A helical protein surface that mixes aromatic and aliphatic side chains with lysines, glutamates and glutamines sets a binder two tasks: to cover the greasy atoms, and to leave the polar groups beside them with a partner or access to water. Here that surface belongs to the alpha subunit of geranylgeranyl transferase type-2 from Rotaria.

The target sequence, possibly a single domain: MSVHGQVKVRTSAEQKAARERQRAEKLRLYLTQYESILNNRHLIDSFQLLKQTENILIDHPDCFTLWNIRRESIIKLNDDQLKEYLEKELQITQICLKSNPKSYSCWYQRQWCLKLLKEIFNLNLYQNELQLCKKYLEYFIYRQK

The starting 63-residue minibinder: MTKEELRELIKKDLKEAKEAGLPDEGFAYFQLEVVLELAEEPEEVSPELIELYQKASNFLKSQ

Predicted structure:
């Protein structure tokens, strides 16, 4: 009898196949969640809708439709909640940018939030955004070398 | 340099990057547009923003 067997080393082809199955599973889950939101959004309250779309966008930040749904939900909030959720949206987009720094939809969402914070609440986050821009510009240039 | 002058330089560089088939270089400017929207009038953009633009411009020219 054997106390332990040999450790099986995955081949390069097996590792590639496993990654492709994982990507296919993620895509299937995304499409299911996306369609559920679109089919049922009229039945989902605004805060639950923001939670559900956040969960999807962290993995799929280029989904323009879900960002648009979030903007429609956020703009309806009263001033105290509006400010809070605009600030949270900046935190959420920053998380999304860590995984996908080239997401135009995500940067557009930030621009939308920052404009509203400045215009409605007289909160100008220029220095914060300048530092964020510097960080990602340096990362982008470094990666191209 | 004014905010509008910098905006026009960024637009020109983005057009050049697209025409040269260099979308990654052009993307370096998209982030600057977000910051530029927040920049205060009345007179000149900050030296820090100009420095960031010049980094992106030098990078594009090196391609």
């Amino acid at each position: 009898m054997s106390v332990h067997g040999q450790v099986k080393v995955r081949t390069s082809a097996e590792q590639k196949a496993a990654r492709e199955r994982q990507r296919a599973e993620k895509l299937r889950l995304y499409l299911t969640q996306y369609e559920s939101i679109l089919n049922n959004r009229h039945l989902i309250d605004s805060f639950q809708l923001l939670k559900q779309t956040e969960n999807i966008l962290i993995d799929h930040p280029d989904c323009f439709t879900l960002w648009n749904i979030r903007r429609e939900s956020i703009i309806k909030l009263n001033d105290d909640q509006l400010k809070e959720y605009l600030e949270k949206e900046l935190q959420i987009t920053q998380i999304c940018l860590k995984s996908n720094p080239k997401s135009y939809s995500c940067w557009y969402q930030r621009q939308w939030c920052l404009k509203l914070l400045k215009e409605i609440f007289n909160l100008n986050l220029y220095q914060n955004e300048l530092q964020l821009c510097k960080k990602y510009l340096e990362y982008f240039i470094y990666r191209q070398k | 340099m004014t905010k509008e002058e910098l905006r026009e330089l960024i637009k020109k560089d983005l057009k050049e990057a697209k025409e040269a088939g260099l979308p990654d270089e052009g993307f370096a400017y998209f982030q600057l547009e977000v910051v530029l929207e927040l920049a205060e009038e009345p007179e000149e953009v900050s030296p820090e923003l100009i420095e960031l633009y010049q980094k992106a411009s030098n990078f594009l020219k090196s391609q």

All structures and binding outcomes here are a model's predictions, with nothing measured. Each step makes one substitution in the reference, the best binder so far.

Step 1 is F59→Y in binder helix 3, where the phenylalanine rests against target F140 and Q144. The variant is predicted to bind much more tightly and becomes the reference. The tyrosine lies against target I141 and Q144, and binder E40 picks up target N124. A polar tip on a nonpolar body may suit this partly polar spot.

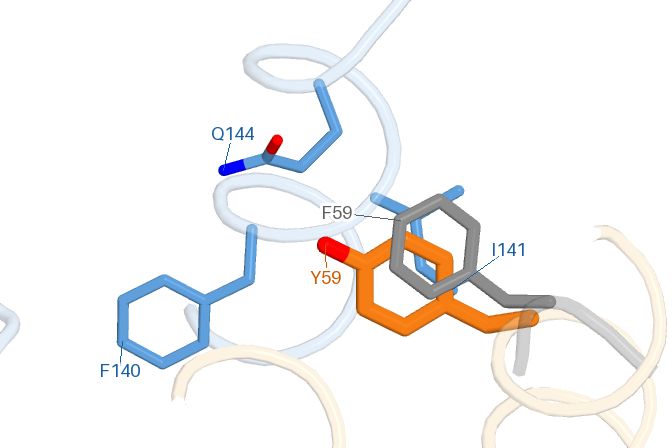
F59→Y beside target F140, I141 and Q144, with the old side chain gray, the new one orange and target residues blue. Dashes in these pictures mark polar contacts in a single prediction; the text follows the consensus of the predictions, so the two can differ.

Step 2, V35→Y, replaces a helix 2 valine nestled among target Y126, E129, L130 and C133. The calculation strongly disfavors it. No reliable bound arrangement emerges, plausibly because the ring is too large for the space.

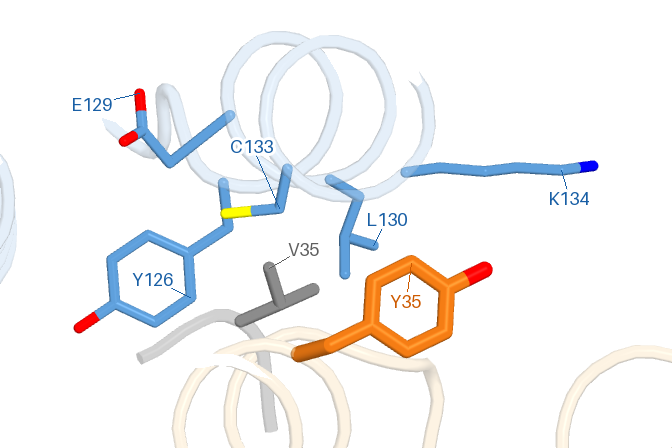
V35→Y with target Y126, E129, L130, C133 and K134.

Step 3, E40→D, shortens a glutamate that hydrogen-bonds to target N124. This is expected to hurt. The aspartate keeps that bond and adds a salt bridge to target K118, so the contacts do not explain the loss.

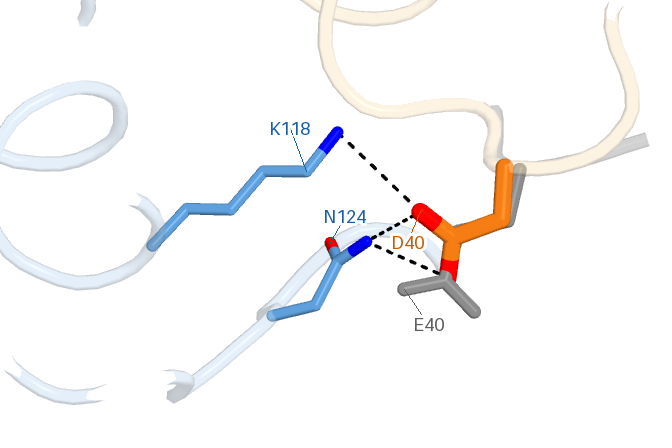
E40→D with target K118 and N124.

Step 4 is A39→M, at a helix 2 alanine touching target Y126. The variant underperforms in silico. Methionine meets the same ring, but binder S46 loses its hydrogen bond to it, and binder D24 its salt bridge to target K102. Whether these losses are responsible is unclear.

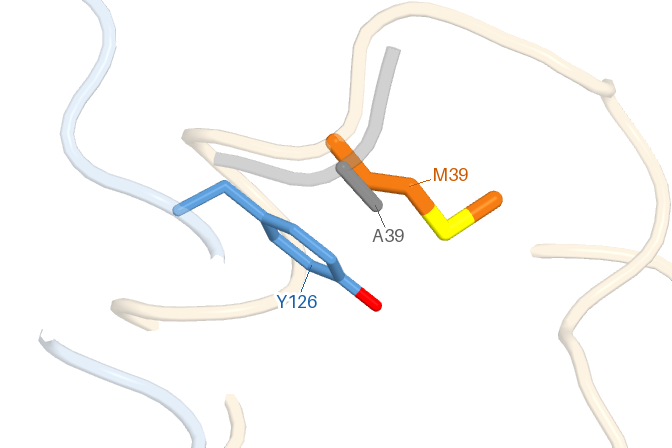
A39→M beside target Y126.

In step 5, F27→M removes a helix 2 ring that contacts target K102, Y104, W107 and F140. The substitution is predicted to strengthen binding and joins Y59 in the reference. Methionine retains the aromatic partners, while binder D24 settles against target K102 and binder L32 against target C133. A flexible chain may fit between these rings more easily than another rigid ring.

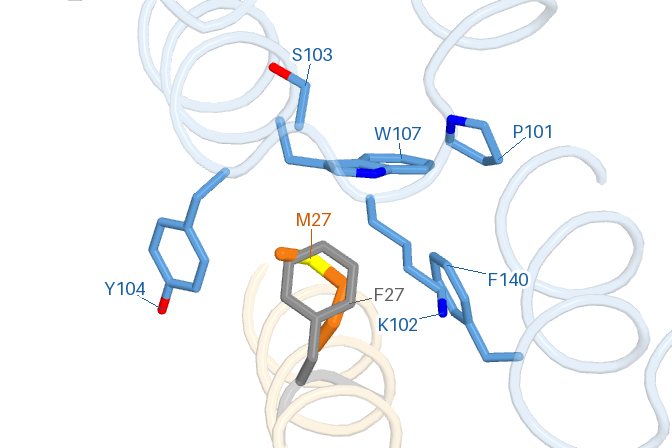
F27→M among target K102, Y104, W107 and F140.

Step 6, L49→V, trims a helix 3 leucine that only grazes target Y126 and L130. Predicted binding is much weaker. Valine grazes the same residues, so the cause may lie within the binder, in helix stability or packing.

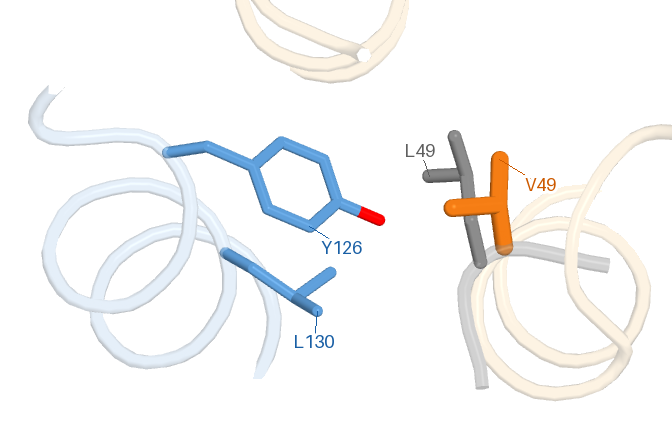
L49→V near target Y126 and L130.

Step 7 enlarges the same lightly engaged leucine, L49→W. The calculation disfavors this heavily. Tryptophan presses on target L130 and binder Q31 gains hydrogen bonds, but binder L32 and V35 leave target C133. With smaller and larger replacements both losing, leucine's shape probably helps position the binder's helices.

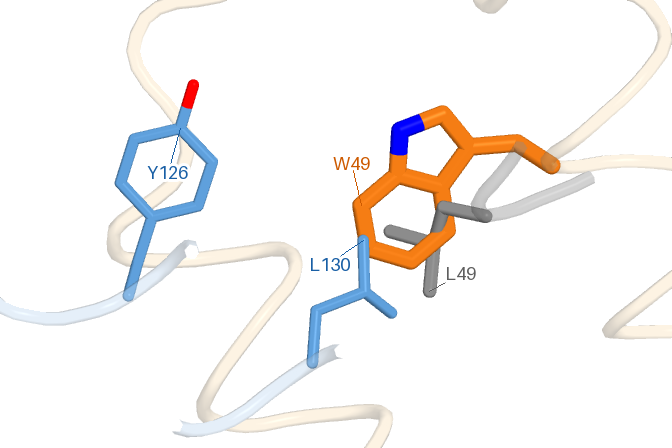
L49→W near target Y126 and L130.

Step 8 is V34→K in helix 2, where the valine now leans on target Q111. It is expected to hurt considerably. Lysine still reaches Q111, but the binder shifts, parting its M27 from target F140 and its F30 from target Y104. A long, charged chain seems hard to accommodate here.

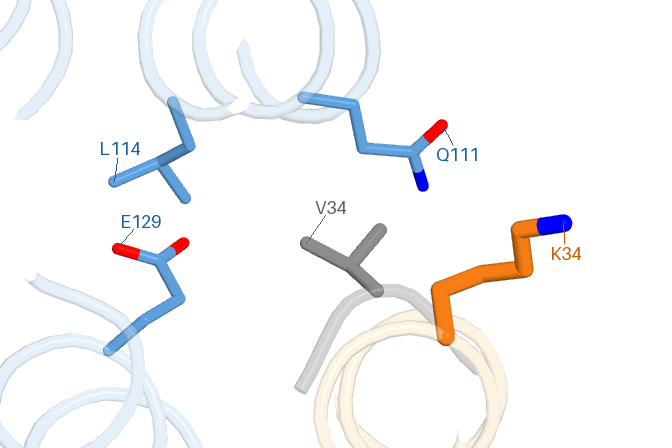
V34→K with target Q111, L114 and E129.

Step 9, A39→Y, returns to the alanine against target Y126. The prediction is essentially unchanged, and the reference keeps alanine. Tyrosine contacts Y126, and binder S46 again loses its hydrogen bond. Neither bulk nor that bond alone, then, readily explains the methionine result.

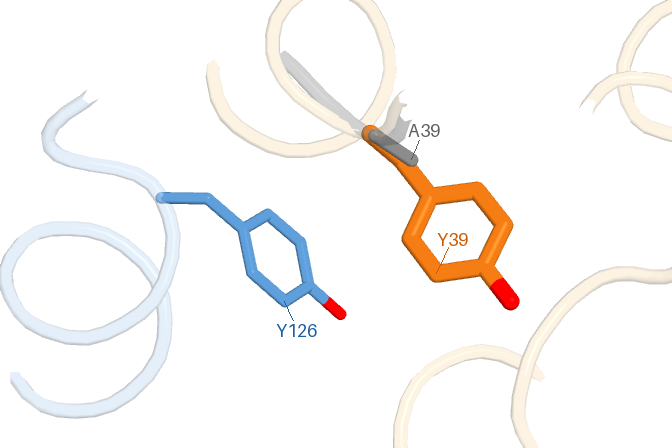
A39→Y beside target Y126.

In step 10, Q31→L replaces a helix 2 glutamine lying against target W107 and F140. The variant is predicted to bind more weakly. Leucine sits on target C133 and L137 instead, and as the binder moves, its E25 takes over from D24 at target K102. The amide may help set the binder's position in a way that a hydrocarbon cannot.

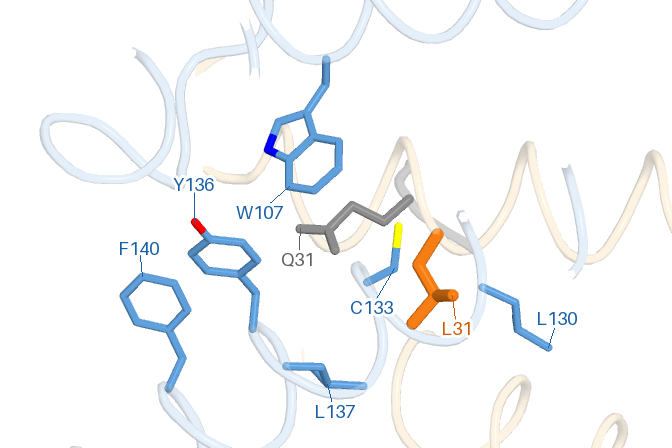
Q31→L among target W107, C133, L137 and F140.

Step 11, Y59→K, exchanges the tyrosine resting on target I141. It performs about as well as the reference in silico, and tyrosine stays. Lysine keeps the I141 contact and hydrogen-bonds to the backbone of target F140. This suggests that a nonpolar stem with a hydrogen-bonding tip matters more than a ring.

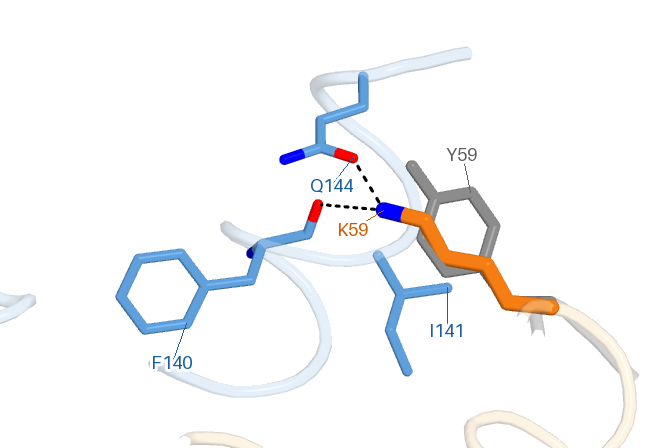
Y59→K with target F140, I141 and Q144.

Step 12 is V34→Q, at the valine next to target Q111. The calculation disfavors it. Glutamine keeps the contact and adds a hydrogen bond to Q111, which may not repay the cost of taking an amide out of water. As with lysine, a longer polar chain appears less suitable than a compact nonpolar one.

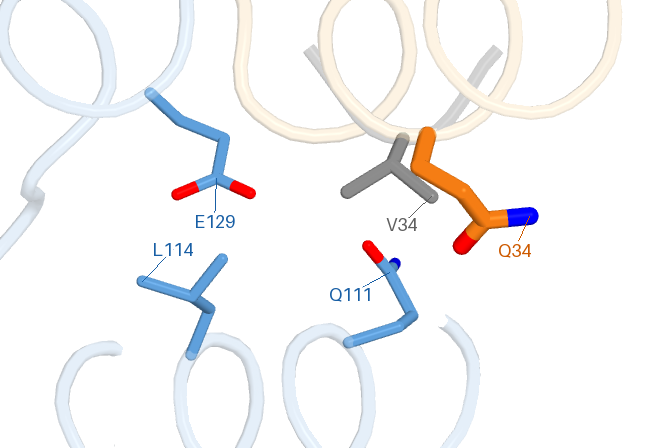
V34→Q with target Q111, L114 and E129.

Step 13, L52→A, cuts back a helix 3 leucine that spans target L130, K134 and L137. The variant outperforms the reference in silico and replaces it. Alanine only brushes L130, and the binder resettles: its E25 replaces D24 in the salt bridge to target K102, and its G26 forms a backbone-to-backbone hydrogen bond with that lysine. Removing bulk probably permits a better fit elsewhere.

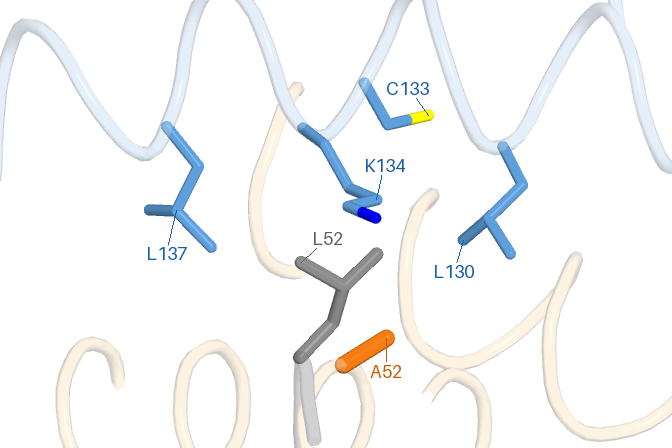
L52→A with target L130, C133, K134 and L137.

Step 14 is E48→V in helix 3, where the glutamate hydrogen-bonds to target Q127 and Q131 and pairs with the charge of target K134. This is predicted to weaken binding sharply. The model cannot place the variant with confidence, likely because valine can supply none of those polar links.

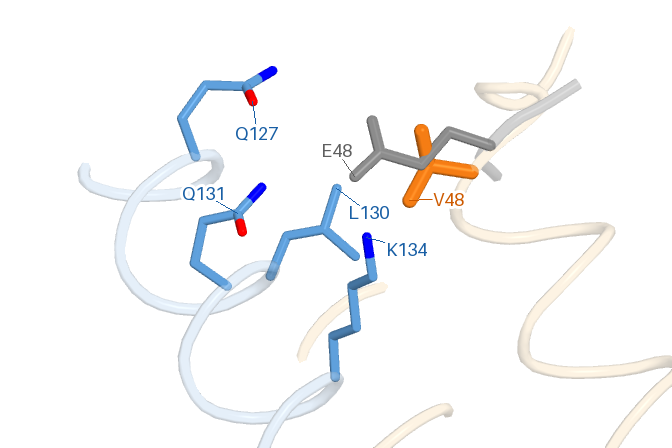
E48→V with target Q127, L130, Q131 and K134.

In step 15, P23→D alters a loop proline in faint contact with target Y104. It is expected to hurt. Aspartate finds no lasting partner and the binder shifts. Its E25 and G26 release target K102, although its D24 forms salt bridges with target K102 and R143. Proline's rigidity may hold the loop in shape for the backbone bond.

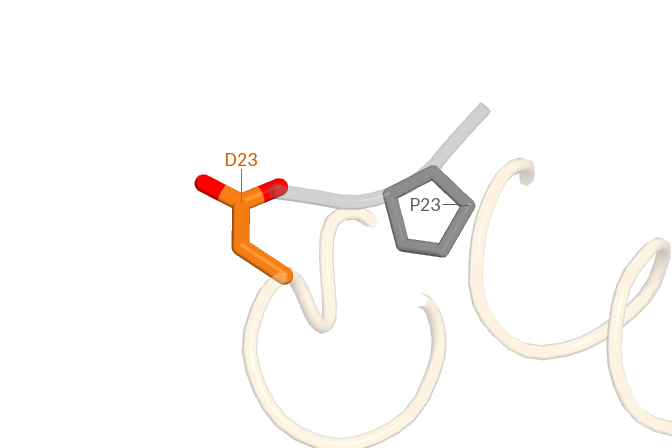
P23→D, with no target residue near enough to be drawn.

Step 16, F30→V, shrinks a helix 2 side chain surrounded by target Y104, W107, Y108 and Q111. The variant underperforms in silico. Valine reaches only Y104, and the binder moves, detaching its E25 and G26 from target K102. Valine seems too small to fill this aromatic patch.

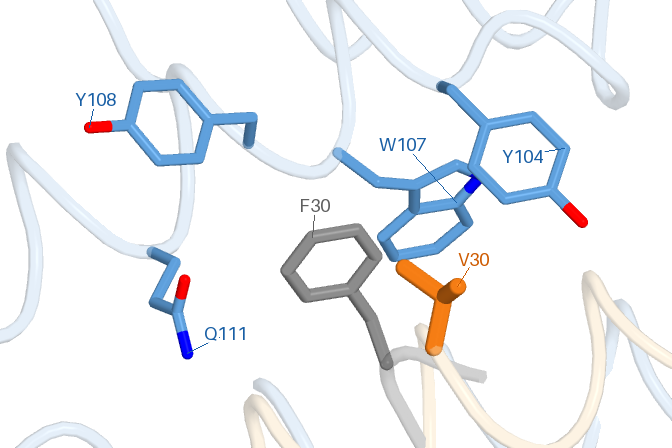
F30→V among target Y104, W107, Y108 and Q111.

Step 17, F30→Y, adds a hydroxyl to the ring in that same patch. Weaker binding is predicted. Tyrosine keeps target W107 and Q111 but trades Y104 and Y108 for C133 and a hydrogen bond to E129, and binder G26 loses its backbone bond to target K102. The hydroxyl's need for a partner may draw the ring out of its seat.

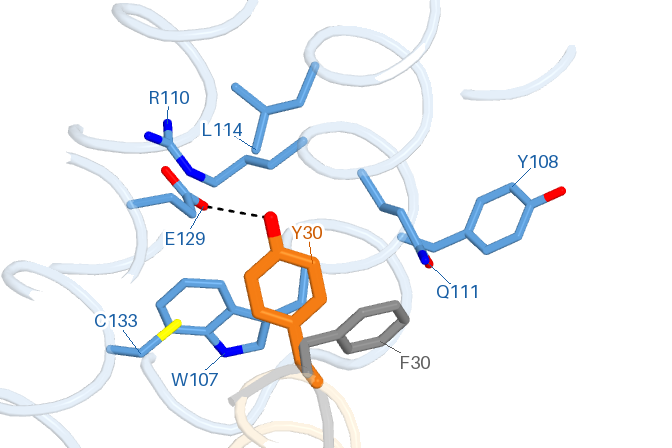
F30→Y with target W107, Y108, Q111, E129 and C133.

The best design overall carries F27→M, L52→A and F59→Y. It is predicted to bind far more tightly than the starting binder, with a confidently modelled interface.

Its sequence: MTKEELRELIKKDLKEAKEAGLPDEGMAYFQLEVVLELAEEPEEVSPELIEAYQKASNYLKSQ

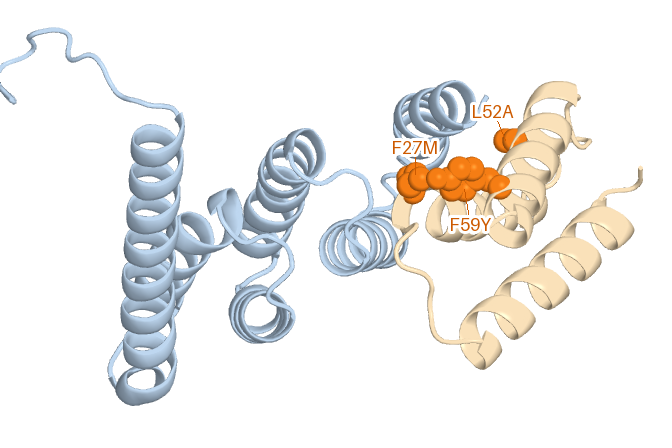
The whole complex, with the target pale blue, the binder pale orange and the substituted M27, A52 and Y59 as orange spheres.

The predictions favor a binder whose helix 2 carries the nonpolar center of the interface: flexible M27 against target W107, Y136, L137 and F140, the plain ring of F30 among target Y104, W107 and Y108, and compact V34 beside L38 on target Y126 and L130. Binder position 31 does better with glutamine than leucine. On helix 3, they favor a small residue at 52 and a polar-tipped tyrosine or lysine at 59, next to target I141.

Polar links frame this center. Binder E48 engages target Q127, Q131 and K134, while binder E25 and the G26 backbone hold target K102. Salt bridges from binder E37 to target K118 and from binder K55 to target E138 are modelled but untested by substitution.

In the binder, the calculations argue most strongly against a bulky ring at 35, lysine at 34, removing the carboxylate at 48 and resizing L49. They also disfavor aspartate at 23 or 40, valine or tyrosine at 30, glutamine at 34 and methionine at 39. On this surface, an added hydrogen bond or salt bridge is not by itself enough to improve predicted binding.